User: The target is a CbrC family protein from Streptomycetaceae: MSAALPSFRYHPEPVASGSVRESAEACACCERSTGWIYTATFYTAQDVNGQFCPWCIADGSAAERFEGEFTDSYGLDGVSEETLEHVTRRTPGFHAWQDPHWLVHCNDAAAFIGEVGYTELAAHPDALDQLRTDLRIGGWHDASRLENFLTHLAQGASAMLFRCTVCGTHLAYADAS

The starting design is a 70-residue minibinder: MKQFMFYVLIEGEGIMRVLIEAKDSKEAEKKLEKVKKLLEDNGIDYEILTAKEARKLRHIFKLMDALRVR

The predicted pose of the binder on its target:
């Protein structure tokens, strides 16, 4: 029996989201073959030969050793310095077409659930309604075009689904190629 | 190809993140030198920050949109 994967407050299902996968590759940080690697982006000025295991993400050693961050801090305004460090240095990032944006709610970072299409998003009417509102504010004025865009998510665009770590409401933003 | 991130404090604007596509850090630094020369040629005062400095200073200075260099 292998050890259980680390728990990530802000990314609770990193295997399901595709950010972490099984691999025999040795971790670029601890040099052990832990059975798991992180597959998304790591922002650093240094050379990194390979990928990190989730344990070196969770304890912050990869970010410290290689002076990098798993998520760009852009858009994480209004959270504590501790939360900012946790999300950017101790939480697996995720794959996105554009630069990933980490959503904030109730003065905490939200938990990233996954990249979803309309069917999955519609199971969370709070997130769907919030996304509609955000898109309308962002310039989507034609209700028919907005609904057509939403119902065709996963055709050149996706929704990035989050859950508030404080109140449990679901949130999303649309990501396009 | 890999992405490398650098942080540039731009006088009067804020912290610009520079995302550079390169095969290794040596090539990324060469591309960064071209960005620095462009800033200098246009009379823009700047300072390169470490990631740690940029994180500490984000509460004082605005974070600008990232500059992407292929």

Where do they meet?

Expert: Every structure and outcome here is a computed prediction, with no assay behind it. The binder's first strand lies along the target loop from Tyr43 to Asp47. Its second strand reaches target Asp72 and Tyr74, and its second helix meets target Glu81, Leu84, Glu85 and Arg89.

User: Does R58T compromise binding relative to the starting design?

Expert: Yes, predicted binding is far worse. Arg58, in the binder's second helix, hydrogen-bonds to target Ser73, rests against Leu84 and forms a salt bridge with Asp77. With threonine, which probably lacks the reach and charge for this, the binder cannot be placed reliably.

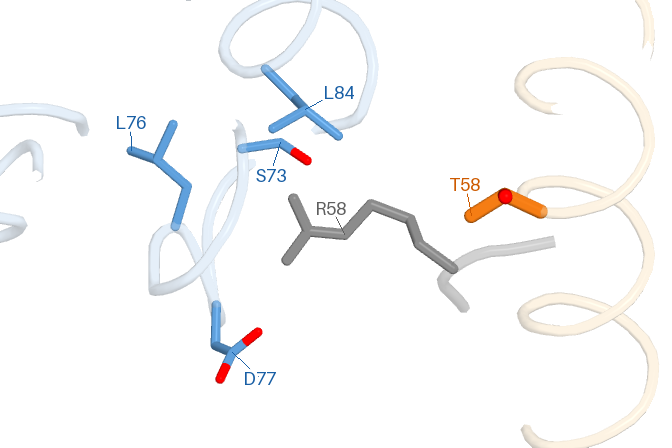
R58T near target Ser73, Asp77 and Leu84, with the old side chain gray, the new one orange and target residues blue. In every panel, a dashed line is a polar contact in that particular model; the discussion ignores those that don't recur across predictions.

User: What would you expect A66K to do?

Expert: Probably weaken binding, so the starting design remains the current lead. Binder loop residue Ala66 makes no lasting target contact, and the variant's placement is uncertain, so contacts do not explain the loss.

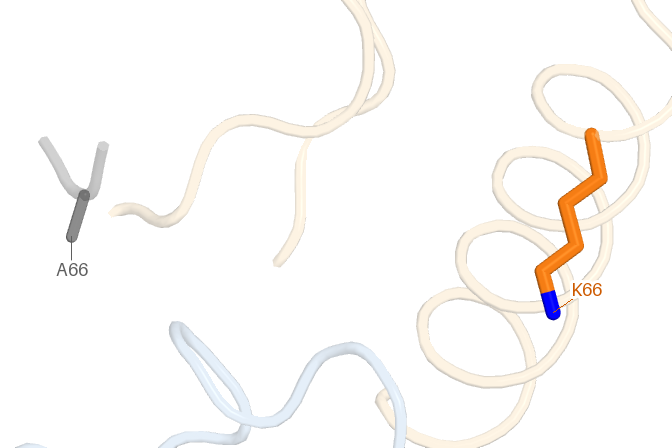
A66K laid onto the earlier design's pose, with no target residue near enough to draw.

User: True or false: A51Y would favor binding.

Expert: True, by a large predicted margin, and this variant becomes the current lead. Ala51, in the binder's second helix, only grazes target Glu67. Tyrosine lies across target Glu67, Gly68 and Glu69 and hydrogen-bonds to Glu69 and Arg89. A broad ring with a polar tip seems well suited to this charged patch.

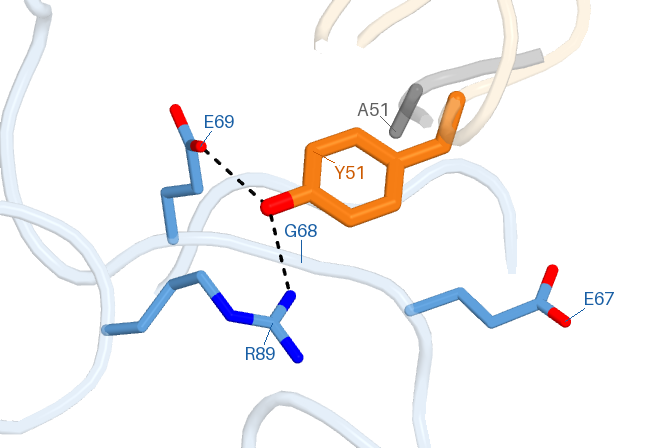
A51Y with target Glu67, Gly68, Glu69 and Arg89.

User: If the binder carried S25K, would binding get stronger?

Expert: No, it is predicted to weaken. Ser25, in the binder's first helix, hydrogen-bonds to target Asp47 through both backbone and side chain. Lysine keeps only the backbone bond. Although binder Lys2 gains a salt bridge to Asp47, the small hydroxyl appears more useful, and serine stays.

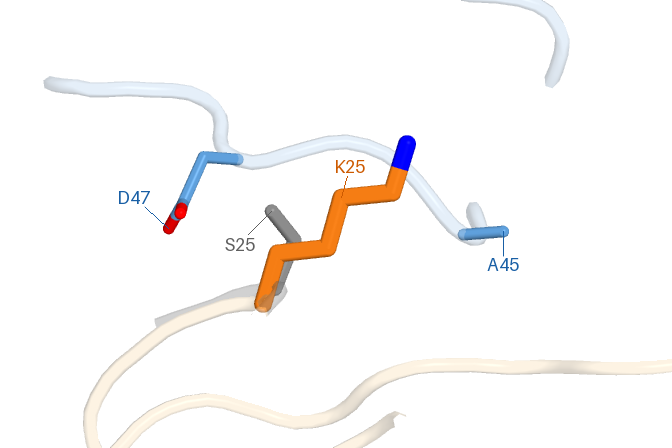
S25K with target Ala45 and Asp47.

User: Tell me plainly whether M5R, A28R and Y51M together help or harm.

Expert: They greatly harm predicted binding, leaving no dependable pose. The binder gives up Tyr51's ring and hydroxyl, along with first-strand Met5, which lies against target Tyr43 and Thr44. Either loss could matter. Binder Ala28, in the first helix, has no stable contact to lose.

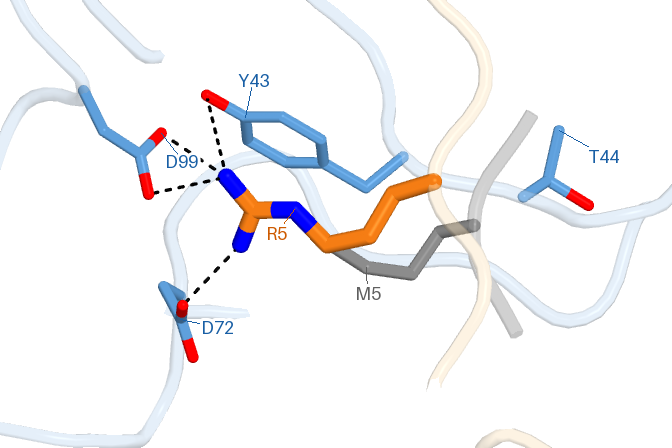
M5R with target Tyr43, Thr44, Asp72 and Asp99.

User: Do D24N, K34R and A66M compromise binding?

Expert: No, they are a predicted improvement, and all carry forward. Binder Met66 now rests against target Asp99, plausibly adding contact surface. Binder loop position 24 still only brushes target Asp47, and first-helix position 34 stays off the interface. No single replacement can take the credit.

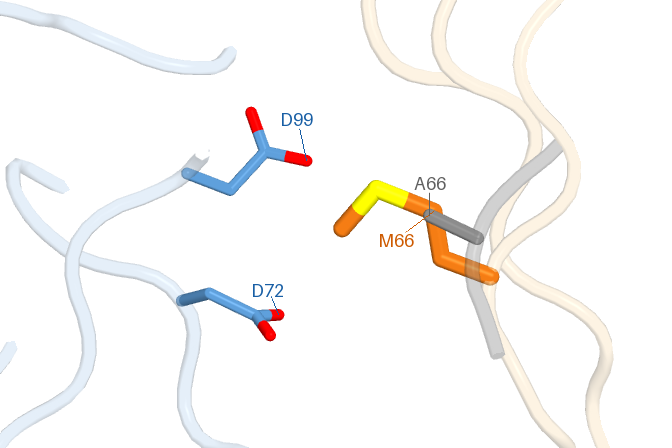
A66M with target Asp72 and Asp99.

User: What do you expect from L63A, if anything?

Expert: Probably nothing: predicted binding is about the same, so the current lead stands. Binder loop residue Leu63 skims target Ser73, whereas alanine meets target Tyr74. Binder Tyr7, Ile15 and the Ala54 backbone also engage Tyr74. However, binder Arg58 loses salt bridges to target Glu69 and Glu85, which may cancel the gain.

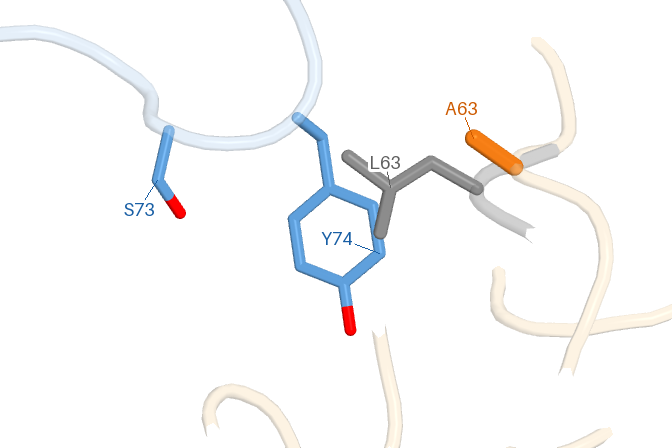
L63A with target Ser73 and Tyr74.

User: True or false: I15V, F61V and L63A together would favor binding.

Expert: True in the predictions, and this becomes the current lead. Binder Val15, in the second strand, and Ala63 settle against target Tyr74, while loop residue Val61 just reaches it. The previous Ile15 and Phe61 make no lasting contact. Binder Tyr7 and Ala54 again engage Tyr74, and this time Arg58 keeps its bridge to target Glu85. The smaller side chains may together make room for the ring.

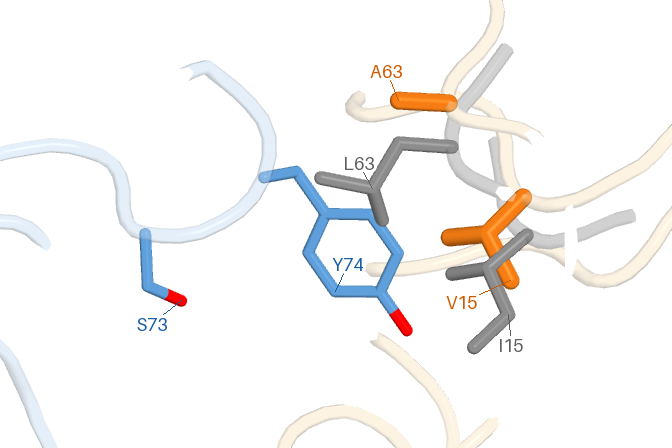
L63A and I15V with target Ser73 and Tyr74.

User: With F6D, Y7Q and N24A, would binding get stronger?

Expert: No, it is predicted to weaken sharply, with no reliable placement. In the binder's first strand, Phe6 covers target Ala45 and Tyr7 meets target Tyr74. Smaller polar residues probably undo that packing, though the effect of replacing the peripheral binder Asn24 cannot be separated.

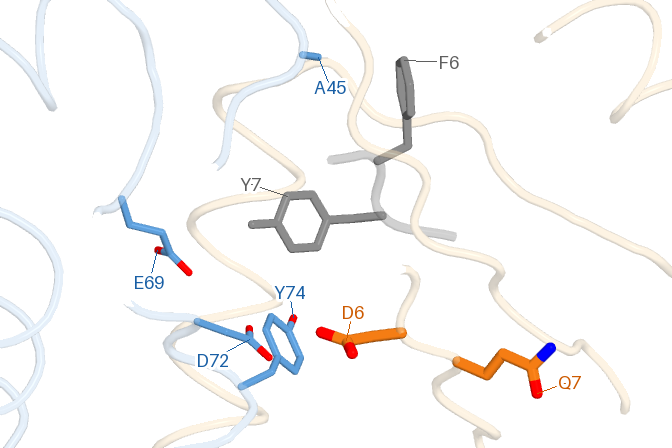
Y7Q and F6D laid onto the earlier design's pose, with target Ala45, Glu69, Asp72 and Tyr74.

User: Do Y7F, R17K and R58I help or harm?

Expert: They harm predicted binding badly. In the current lead, binder Arg58 lies against target Ser73, Tyr74 and Leu84 and pairs with Glu81 and Glu85, whereas isoleucine merely grazes Ser73. Binder Phe7 loses contact with target Tyr74, while Lys17 preserves the second strand's bridge to target Asp72. Losing the charge at 58 is a likely contributor, consistent with R58T.

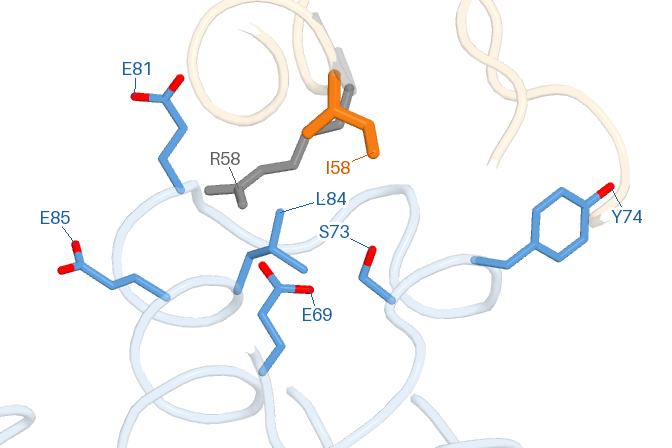
R58I with target Ser73, Tyr74, Glu81, Leu84 and Glu85.

User: Does R68H compromise binding?

Expert: No, it is predicted to match the current lead, which is kept. In the binder's fourth strand, Arg68's salt bridge to target Asp99 becomes a histidine hydrogen bond, suggesting that either polar contact serves.

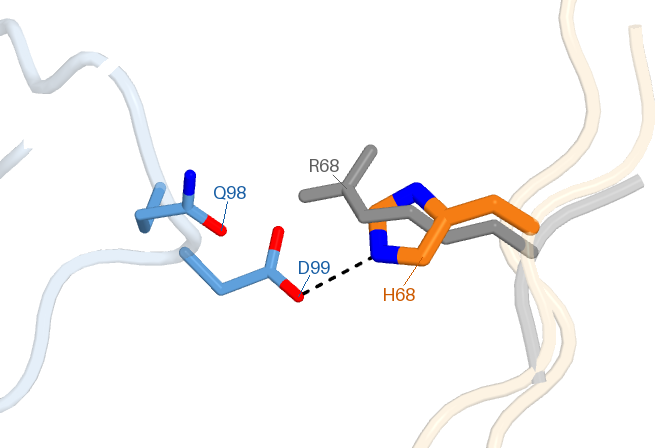
R68H with target Gln98 and Asp99.

User: What would you expect from M5Y, Y51L and R58K?

Expert: Much weaker predicted binding. Binder Leu51 loses tyrosine's hydrogen bonds to target Gly68, Glu69 and Arg89. Binder Lys58 pairs with target Asp77 instead of Glu81 and Glu85. Binder Tyr5 adds bonds to target Ala45 and Asp72, but those additions apparently cannot offset the losses.

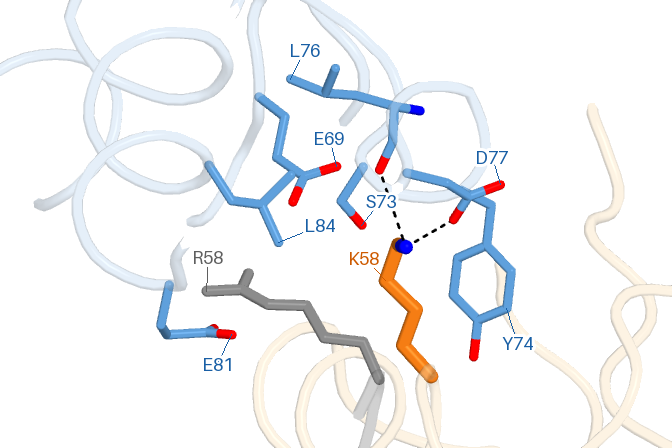
R58K with target Ser73, Tyr74, Leu76, Asp77, Glu81 and Leu84.

User: True or false: V15A, N24L and A54R would favor binding.

Expert: False; they are predicted to disfavor it. Binder Ala15 no longer reaches target Tyr74, and Leu24 remains marginal. In the binder's second helix, Arg54 trades a backbone bond with target Tyr74 for contacts with Glu69 and Ser73. Binder Tyr51 loses its hold on Glu69, so the arginine may be competing with it.

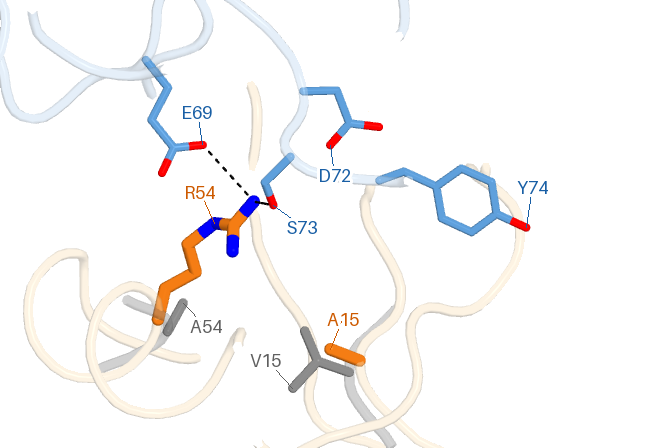
A54R and V15A with target Glu69, Asp72, Ser73 and Tyr74.

User: If the binder carried V15I alone, would binding get stronger?

Expert: No, modelled binding weakens. Isoleucine still touches target Tyr74, but binder Tyr7 no longer does. Binder Tyr51 loses its bond to target Gly68, and binder Arg58 swaps target Glu81 for Asp77. The extra bulk may disturb the fit around Tyr74, which supports a role for valine in the earlier gain.

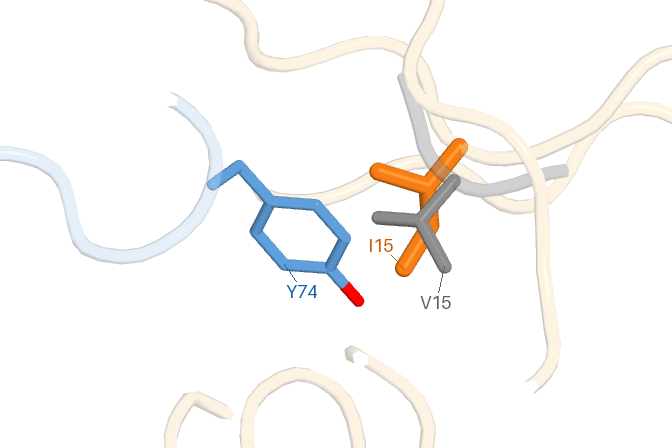
V15I with target Tyr74.

User: Tell me whether V15L, S25D and R68S help or harm.

Expert: They do large harm to predicted binding. Binder Leu15 loses target Tyr74, and binder Ser68 loses target Asp99. Binder Asp25 keeps the backbone bond to target Asp47 but gives up the side-chain bond and brings like charges together. Each could contribute.

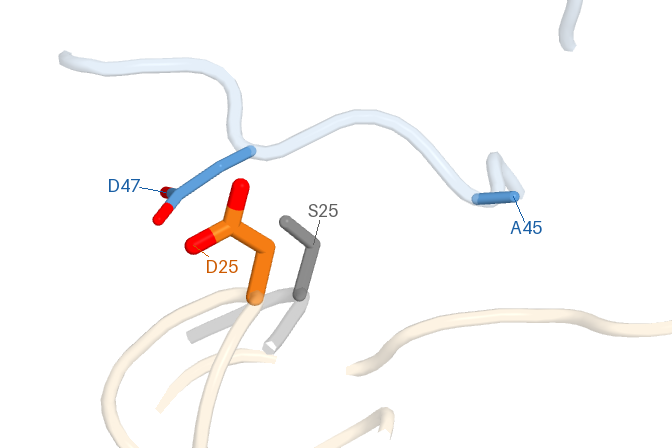
S25D with target Ala45 and Asp47.

User: Do V15I, N24D and Y51F compromise binding?

Expert: Yes, severely in the predictions. Binder Phe51 still covers target Glu67 to Glu69, but the hydrogen bonds disappear with the hydroxyl. Binder Arg58 also loses target Glu81 and Glu85, while binder Asp24 stays marginal. The hydroxyl probably matters, although V15I is already unfavorable alone.

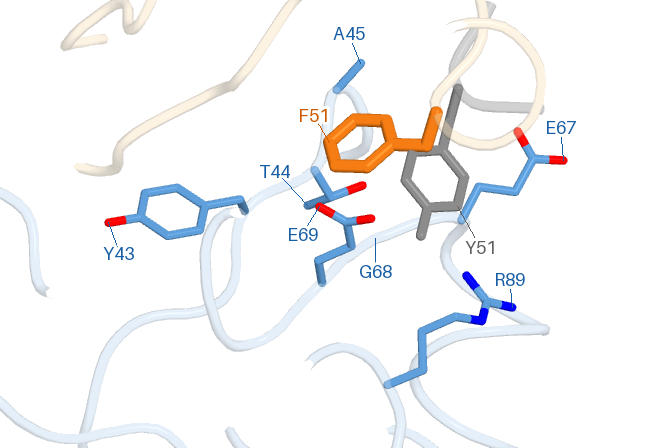
Y51F with target Glu67, Gly68, Glu69 and Arg89.

User: Which design is best overall?

Expert: The one carrying I15V, D24N, K34R, A51Y, F61V, L63A and A66M. It is predicted to bind far better than the start, with a confidently modelled interface.

Its sequence is: MKQFMFYVLIEGEGVMRVLIEAKNSKEAEKKLERVKKLLEDNGIDYEILTYKEARKLRHIVKAMDMLRVR

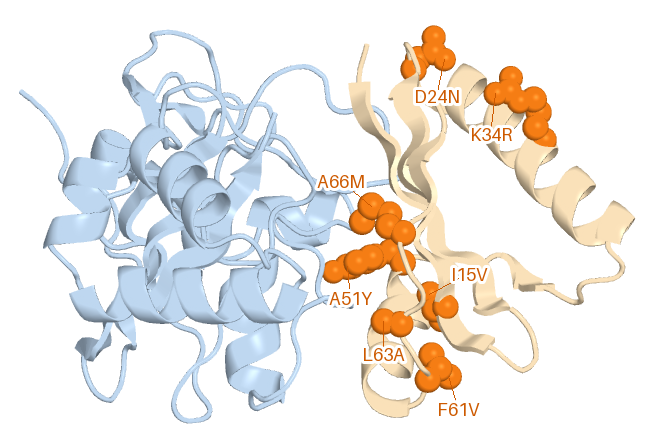
The final complex, with the target pale blue, the binder pale orange and side chains changed from the start as orange spheres.

User: What does this target want from a binder?

Expert: The predictions favor two anchors on the binder's second helix. Tyr51 supplies a ring and hydroxyl for target Glu67 to Glu69 and Arg89, and Arg58 supplies a long, positive side chain for target Glu81 and Glu85. Around target Tyr74, they favor binder Tyr7 with small nonpolar residues at 15, 54 and 63, though only Val15 shows an advantage in isolation.

The favored design also keeps hydrophobic binder Met5 and Phe6 against target Tyr43 and Ala45, and the binder Ser25 hydroxyl at target Asp47. Target Asp99 is met by binder Met66 and either arginine or histidine at 68.

The predictions argue directly against threonine at binder position 58, lysine at 25 or 66, and isoleucine at 15. Less certainly, since the evidence comes from combined replacements, they disfavor removing the binder's Tyr51 hydroxyl, stripping its first-strand rings, or placing a negative charge beside target Asp47.